Engineer: The site on this DUF1579 domain-containing protein from Pseudomonadota mixes greasy side chains with hydroxyls and charges, spread over strands and loops. How does a 94-residue minibinder cover the first kind while satisfying the others?

Target: MRAFVLALALASCAAPAPVDPMAPLQPLLGCWRGTFEGQPNIYDERCFERLGAHVVDVHTVQPTTYSGETTYHWDEAQHEIVWAYAASDGGRSNGVMTPEAGRLLFPPHAYRGADGSEQRLRSVWTIEGERFSTVSERFENGAWVALMRIDYERASESE

Starting binder: QNFTLGPPEEQIKNMVKYSKKLVKKYKEVKKLEDMEKLVKELEHLIGEGIIQKINHLSPQSPDSEANVIMTTMIKTLEKKLEKLKKEVKKLKGE

Analyst: Mainly with its second helix and the following loop. All structures and outcomes here are computed, with binding effects predicted from modelled interfaces rather than measured.

Engineer: Take the binder swaps E48V and I51M. E48 lies against target T64 and hydrogen-bonds to T65, while I51 touches target I42, V61 and Y66.

Analyst: The pair scores below the start. V48 keeps only T64, and M51 loses I42. Either loss could be responsible.

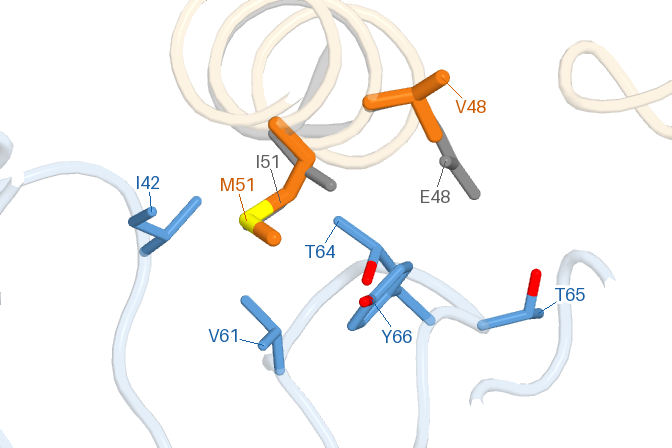
E48V and I51M near target I42, V61, T64, T65 and Y66, with old side chains gray, new ones orange and target residues blue. Only one of the repeated predictions is pictured each time, with dashes for its possible hydrogen bonds; the text goes by what most predictions agree on, which may be fewer bonds.

Engineer: What about P8A with E43D? P8, in the first helix, rests on target D115, and E43, in the second, grazes target P63.

Analyst: Predicted affinity decreases sharply. A8 finds no lasting partner, and D43 skims target N41 and P63. This design cannot separate their effects.

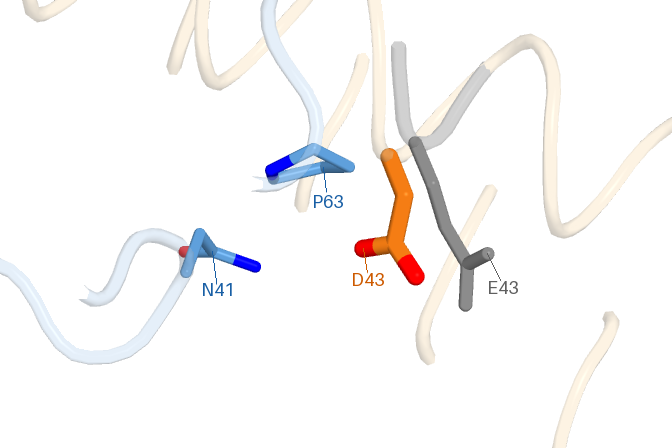
E43D beside target N41 and P63.

Engineer: And H44F with N55L, both in the second helix? H44 touches target T64 and hydrogen-bonds to the backbone of P63. N55 meets target Y66, and its backbone bonds to Q119.

Analyst: This ranks better and becomes the working design. F44 covers target T64 and T65, while L55 keeps the old contacts and adds a backbone bond to target R138. Nonpolar side chains may suit the threonine methyls and tyrosine ring, though neither swap earns separate credit. Binder P8 and I54 lose their contacts with D115 and M148, respectively.

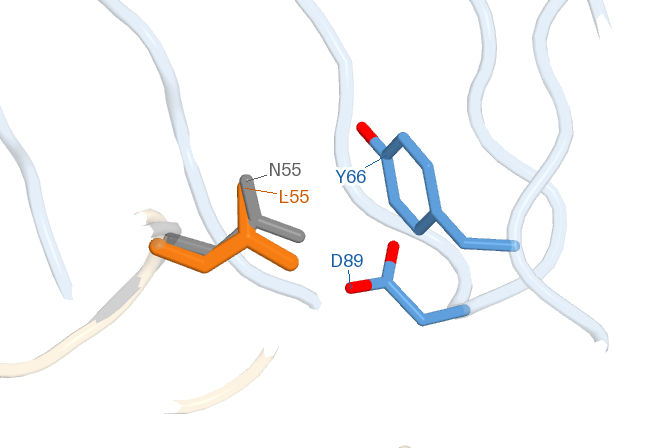
N55L beside target Y66 and D89.

Engineer: T4Q changes a loop residue that now only brushes target T65 and D89.

Analyst: The predicted effect is positive, so Q4 joins F44 and L55 in the working design. Glutamine brushes the same residues, leaving the gain unexplained.

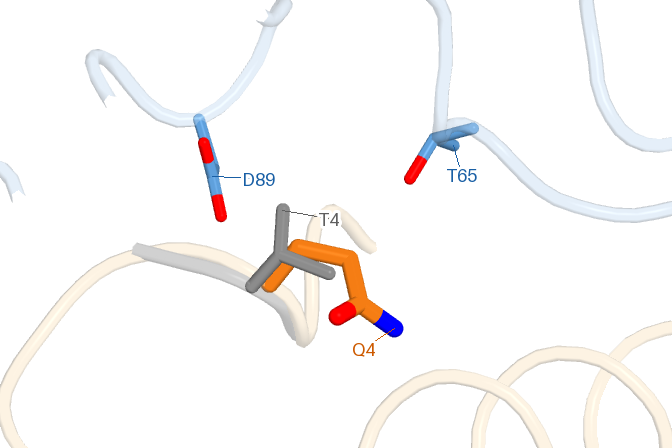
T4Q near target T65 and D89.

Engineer: In the loop after the second helix, S58 hydrogen-bonds to target E140. What does S58V do?

Analyst: It scores far below the working design, and the binder cannot be placed reliably. Valine has no hydroxyl to offer the carboxylate, which probably contributes.

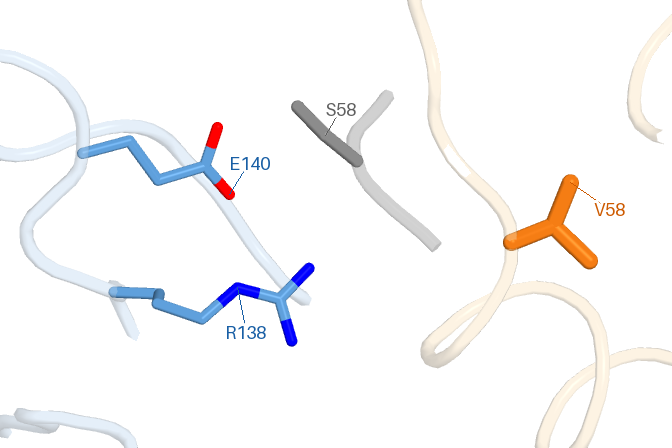
S58V overlaid on the earlier pose, with target R138 and E140.

Engineer: Consider G47F with I50M. Binder G47 skims target I42 and T64, and I50 sits against target Q39 and I42.

Analyst: They are predicted to be strongly deleterious, with no dependable binding geometry. A ring may not fit where glycine faces the target, but the methionine could also be responsible.

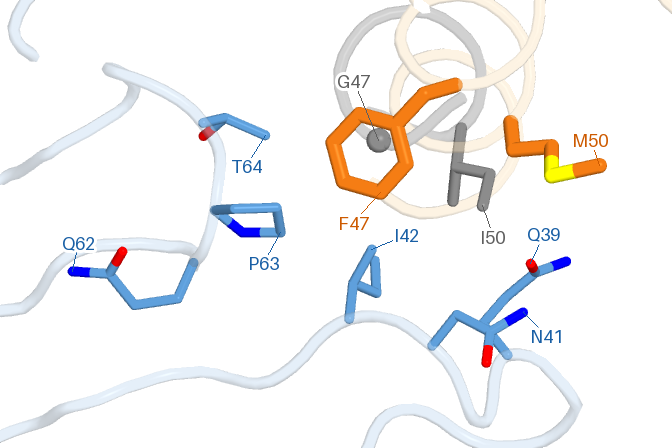
G47F and I50M among target Q39, N41, I42, P63 and T64.

Engineer: How about I51L with L57F? I51 nestles against target V61 and Y66, and the backbone of loop residue L57 bonds to target R138.

Analyst: That ranks worse. Those contacts survive and L51 adds target T64, but binder I54 trades its R138 bond and L147 contact for target M148. The altered shapes may change how the helix sits.

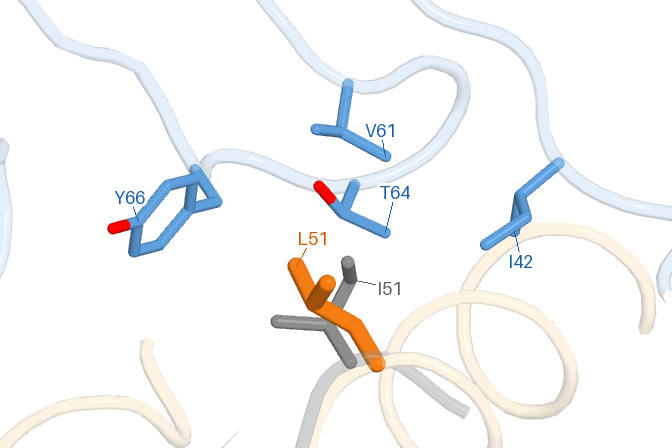
I51L with target I42, V61, T64 and Y66.

Engineer: P59K replaces a loop proline in light contact with target R138, E140 and A146.

Analyst: The predicted effect is strongly negative. The binder shifts, and K59 only grazes R138. Binder I54 loses R138 and L147, and L55 loses Q119. Proline may hold the loop in shape, and lysine also brings positive charge toward an arginine.

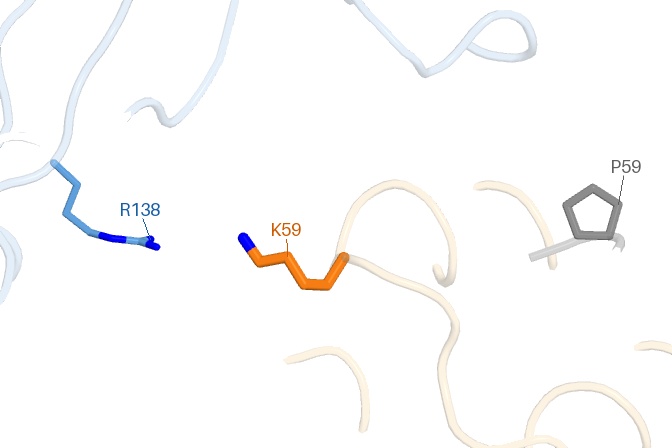
P59K near target R138, with the old binder overlaid on the new pose.

Engineer: What of E48N with I50A? E48 has its T64 contact and T65 bonds, and I50 leans on target Q39 and I42.

Analyst: Predicted affinity decreases. N48 preserves the glutamate's contacts and binder F44 gains target P63, but A50 no longer reaches Q39. Reduced burial is plausible, although losing the charge at 48 could also matter.

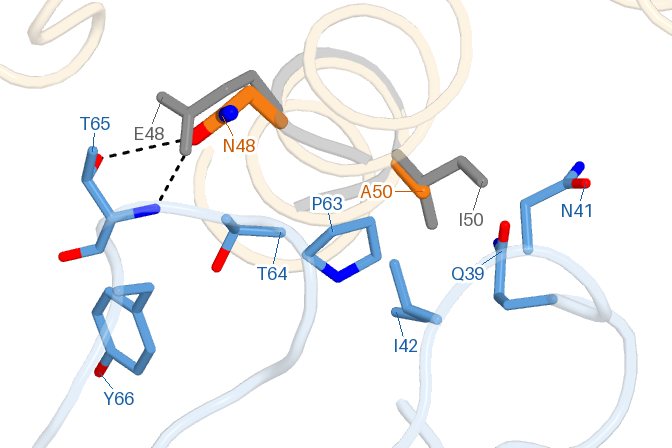
E48N and I50A with target Q39, I42, T64, T65 and Y66.

Engineer: P59E puts an acid where proline brushes target R138, E140 and A146.

Analyst: It scores below the working design. E59 lies against R138, and other contacts appear, including a bond from binder S58 to that arginine. However, I54 and L57 lose their backbone bonds to it, and I54 leaves L147. Both charges fare worse than proline, suggesting that loop shape matters.

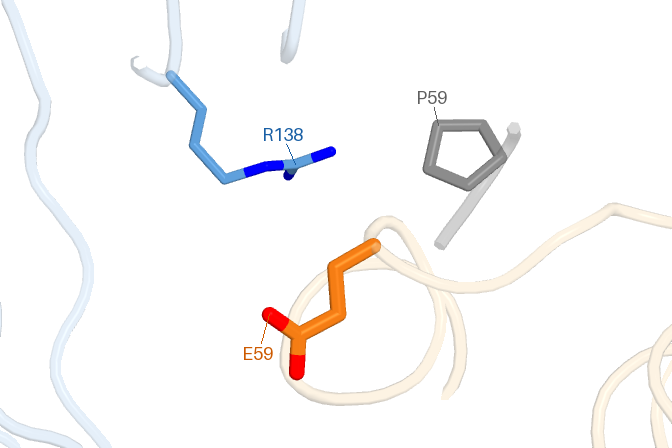
P59E near target R138, with the old binder overlaid on the new pose.

Engineer: Next, E48S. The glutamate touches target T64 and bonds to both the backbone and side chain of T65.

Analyst: It ranks far worse, and the modelled placement is uncertain. Serine is polar but perhaps too short to make the bonds that glutamate and asparagine manage.

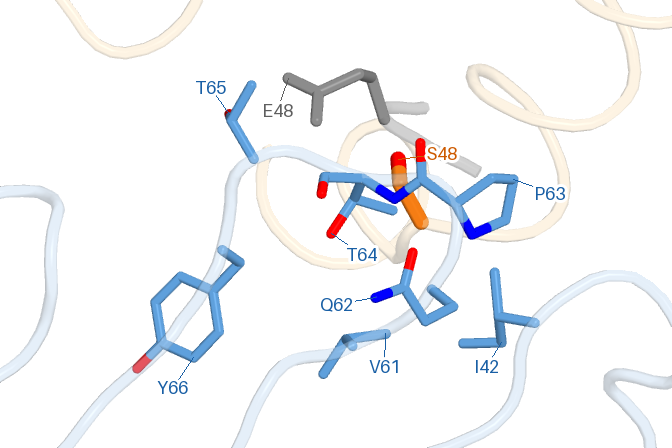
E48S overlaid on the earlier pose, with target T64, T65 and Y66.

Engineer: And I46H with L57A? I46, in the second helix, contacts target N41, while L57 bonds to R138 through its backbone.

Analyst: Predicted affinity decreases steeply, with no trustworthy arrangement to inspect. Histidine adds polarity and alanine removes bulk that may support the loop, but their contributions cannot be separated.

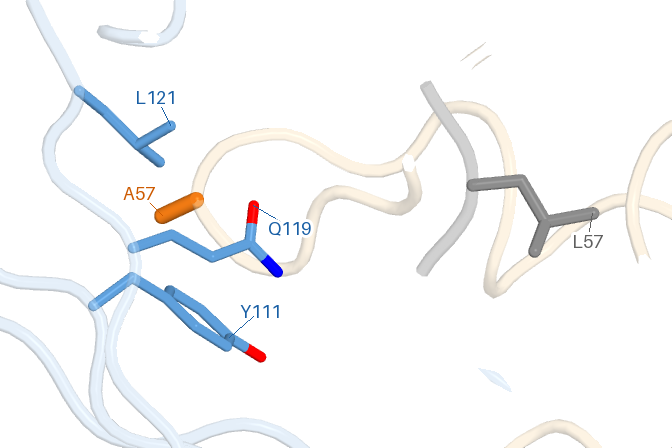
L57A overlaid on the earlier pose, with target Y111, Q119 and L121.

Engineer: Q60M alters the loop glutamine resting on target V145.

Analyst: The swap is predicted to be deleterious. Despite being greasier, M60 holds no consistent contact. Binder S58 gains a bond to R138, but I54 and L57 lose theirs, and I54 leaves L147. Glutamine may help position this stretch.

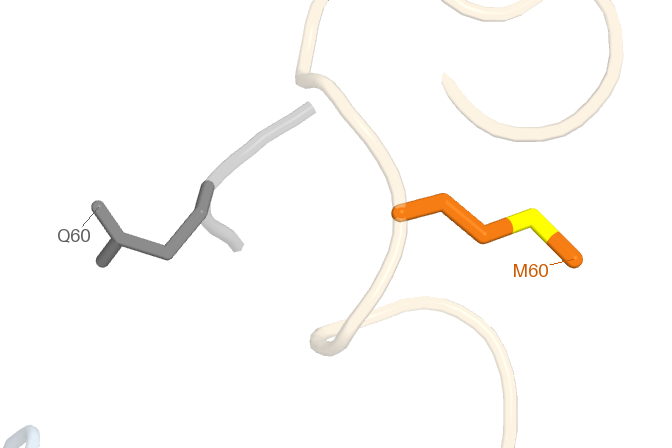
Q60M, with the old binder overlaid on the new pose and no target residue close enough to draw.

Engineer: What happens with S58P, where serine bonds to target E140?

Analyst: It ranks worse. P58 merely skirts R138 and E140, and binder I54 loses L147. Like valine, proline cannot donate the hydrogen bond, which supports a role for the hydroxyl.

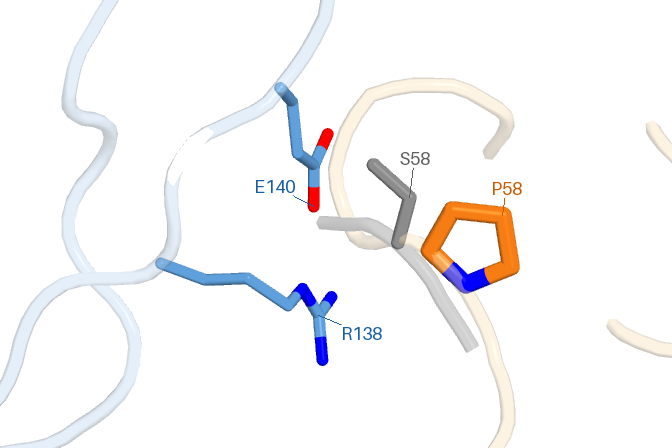
S58P beside target R138 and E140.

Engineer: Now L55E. The leucine lies against target Y66, with its backbone bonded to Q119.

Analyst: The predicted effect is strongly negative. E55 keeps both contacts and even hydrogen-bonds to Y66, but its charge sits near target D89. Repulsion probably outweighs the new bond. Binder I54 also moves from L147 to M148.

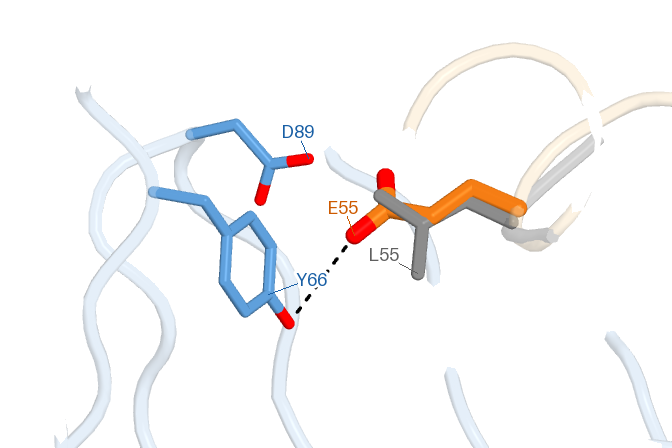
L55E beside target Y66 and D89.

Engineer: What about E43D alone, at the glutamate that grazes target P63?

Analyst: It scores far below the working design. D43 skims N41 and P63, and binder E78 loses its bond to N41. Such small changes hardly explain the size of the drop, but this swap might also account for the earlier result with P8A.

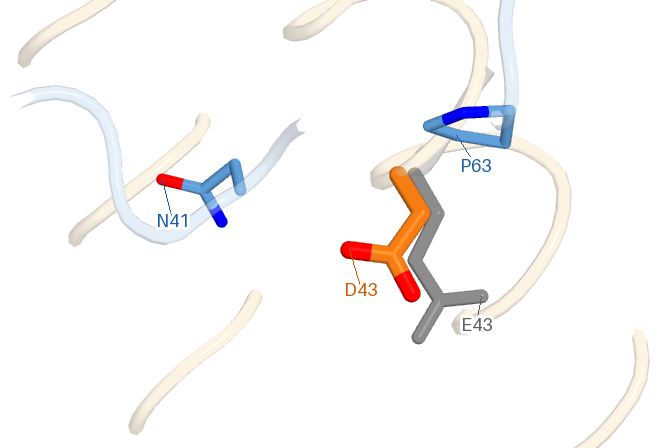
E43D near target N41 and P63.

Engineer: And L57F alone, where leucine's backbone bonds to target R138?

Analyst: Predicted affinity decreases. The bond persists, so the contacts offer no explanation. The earlier pairing with I51L could have ranked worse through this swap alone.

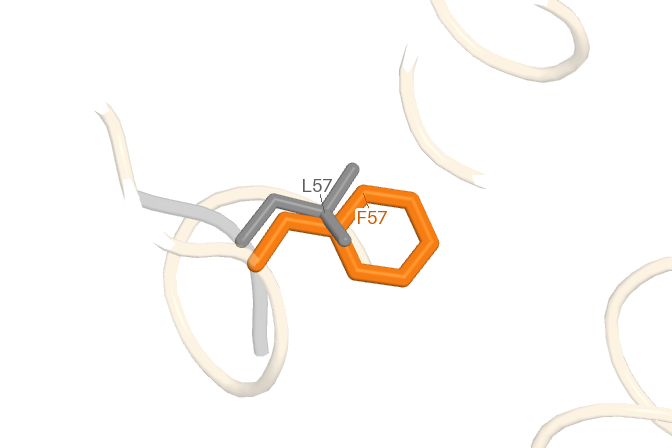
L57F, with no target residue close enough to draw.

Engineer: E78I changes a third-helix glutamate that hydrogen-bonds to target N41.

Analyst: It is predicted to be neutral, and the working design keeps E78. Isoleucine only brushes N41, so that bond appears dispensable, and its loss is unlikely to explain E43D.

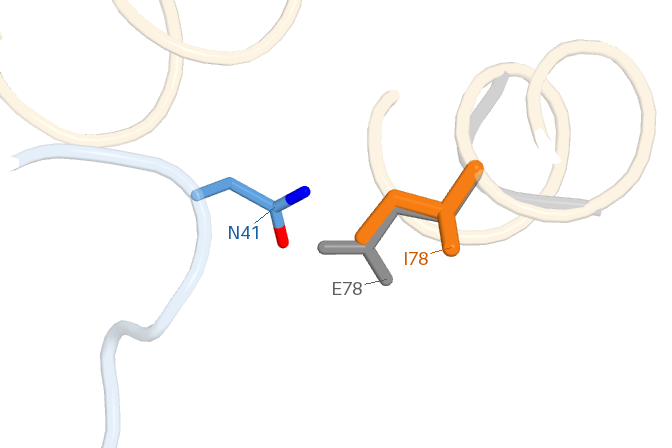
E78I beside target N41.

Engineer: Which design comes out best overall?

Analyst: The one carrying T4Q, H44F and N55L. It ranks far better than the start, and its interface is modelled with confidence.

Final binder: QNFQLGPPEEQIKNMVKYSKKLVKKYKEVKKLEDMEKLVKELEFLIGEGIIQKILHLSPQSPDSEANVIMTTMIKTLEKKLEKLKKEVKKLKGE

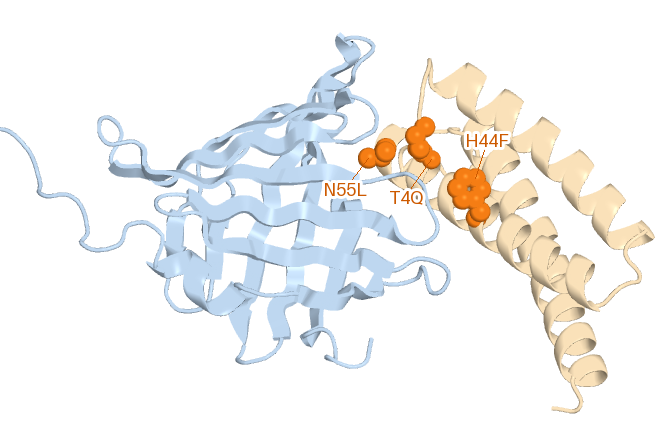
The final complex, with the target pale blue, the binder pale orange and side chains differing from the start as orange spheres.

Engineer: So what does this target want from a binder?

Analyst: The predictions favor nonpolar side chains along the second helix: F44 over target T64 and T65, I46 at N41, I50 at Q39 and I42, I51 at V61 and Y66, I54 at L147, and L55 at Y66. Support for most of these comes from paired swaps or contacts alone.

They also favor polar groups that reach their partners, with binder E48 bonding to target T65 and S58 to E140. Binder L57, P59 and Q60 seem to support backbone bonds from this region to target R138. Q4 and E43 are preferred for unclear reasons, while position 78 tolerates isoleucine.

The predictions argue against an acid at 55 near target D89, serine at 48, aspartate at 43, either charge in place of P59, losing the hydroxyl at 58 and, less certainly, bulk at 47.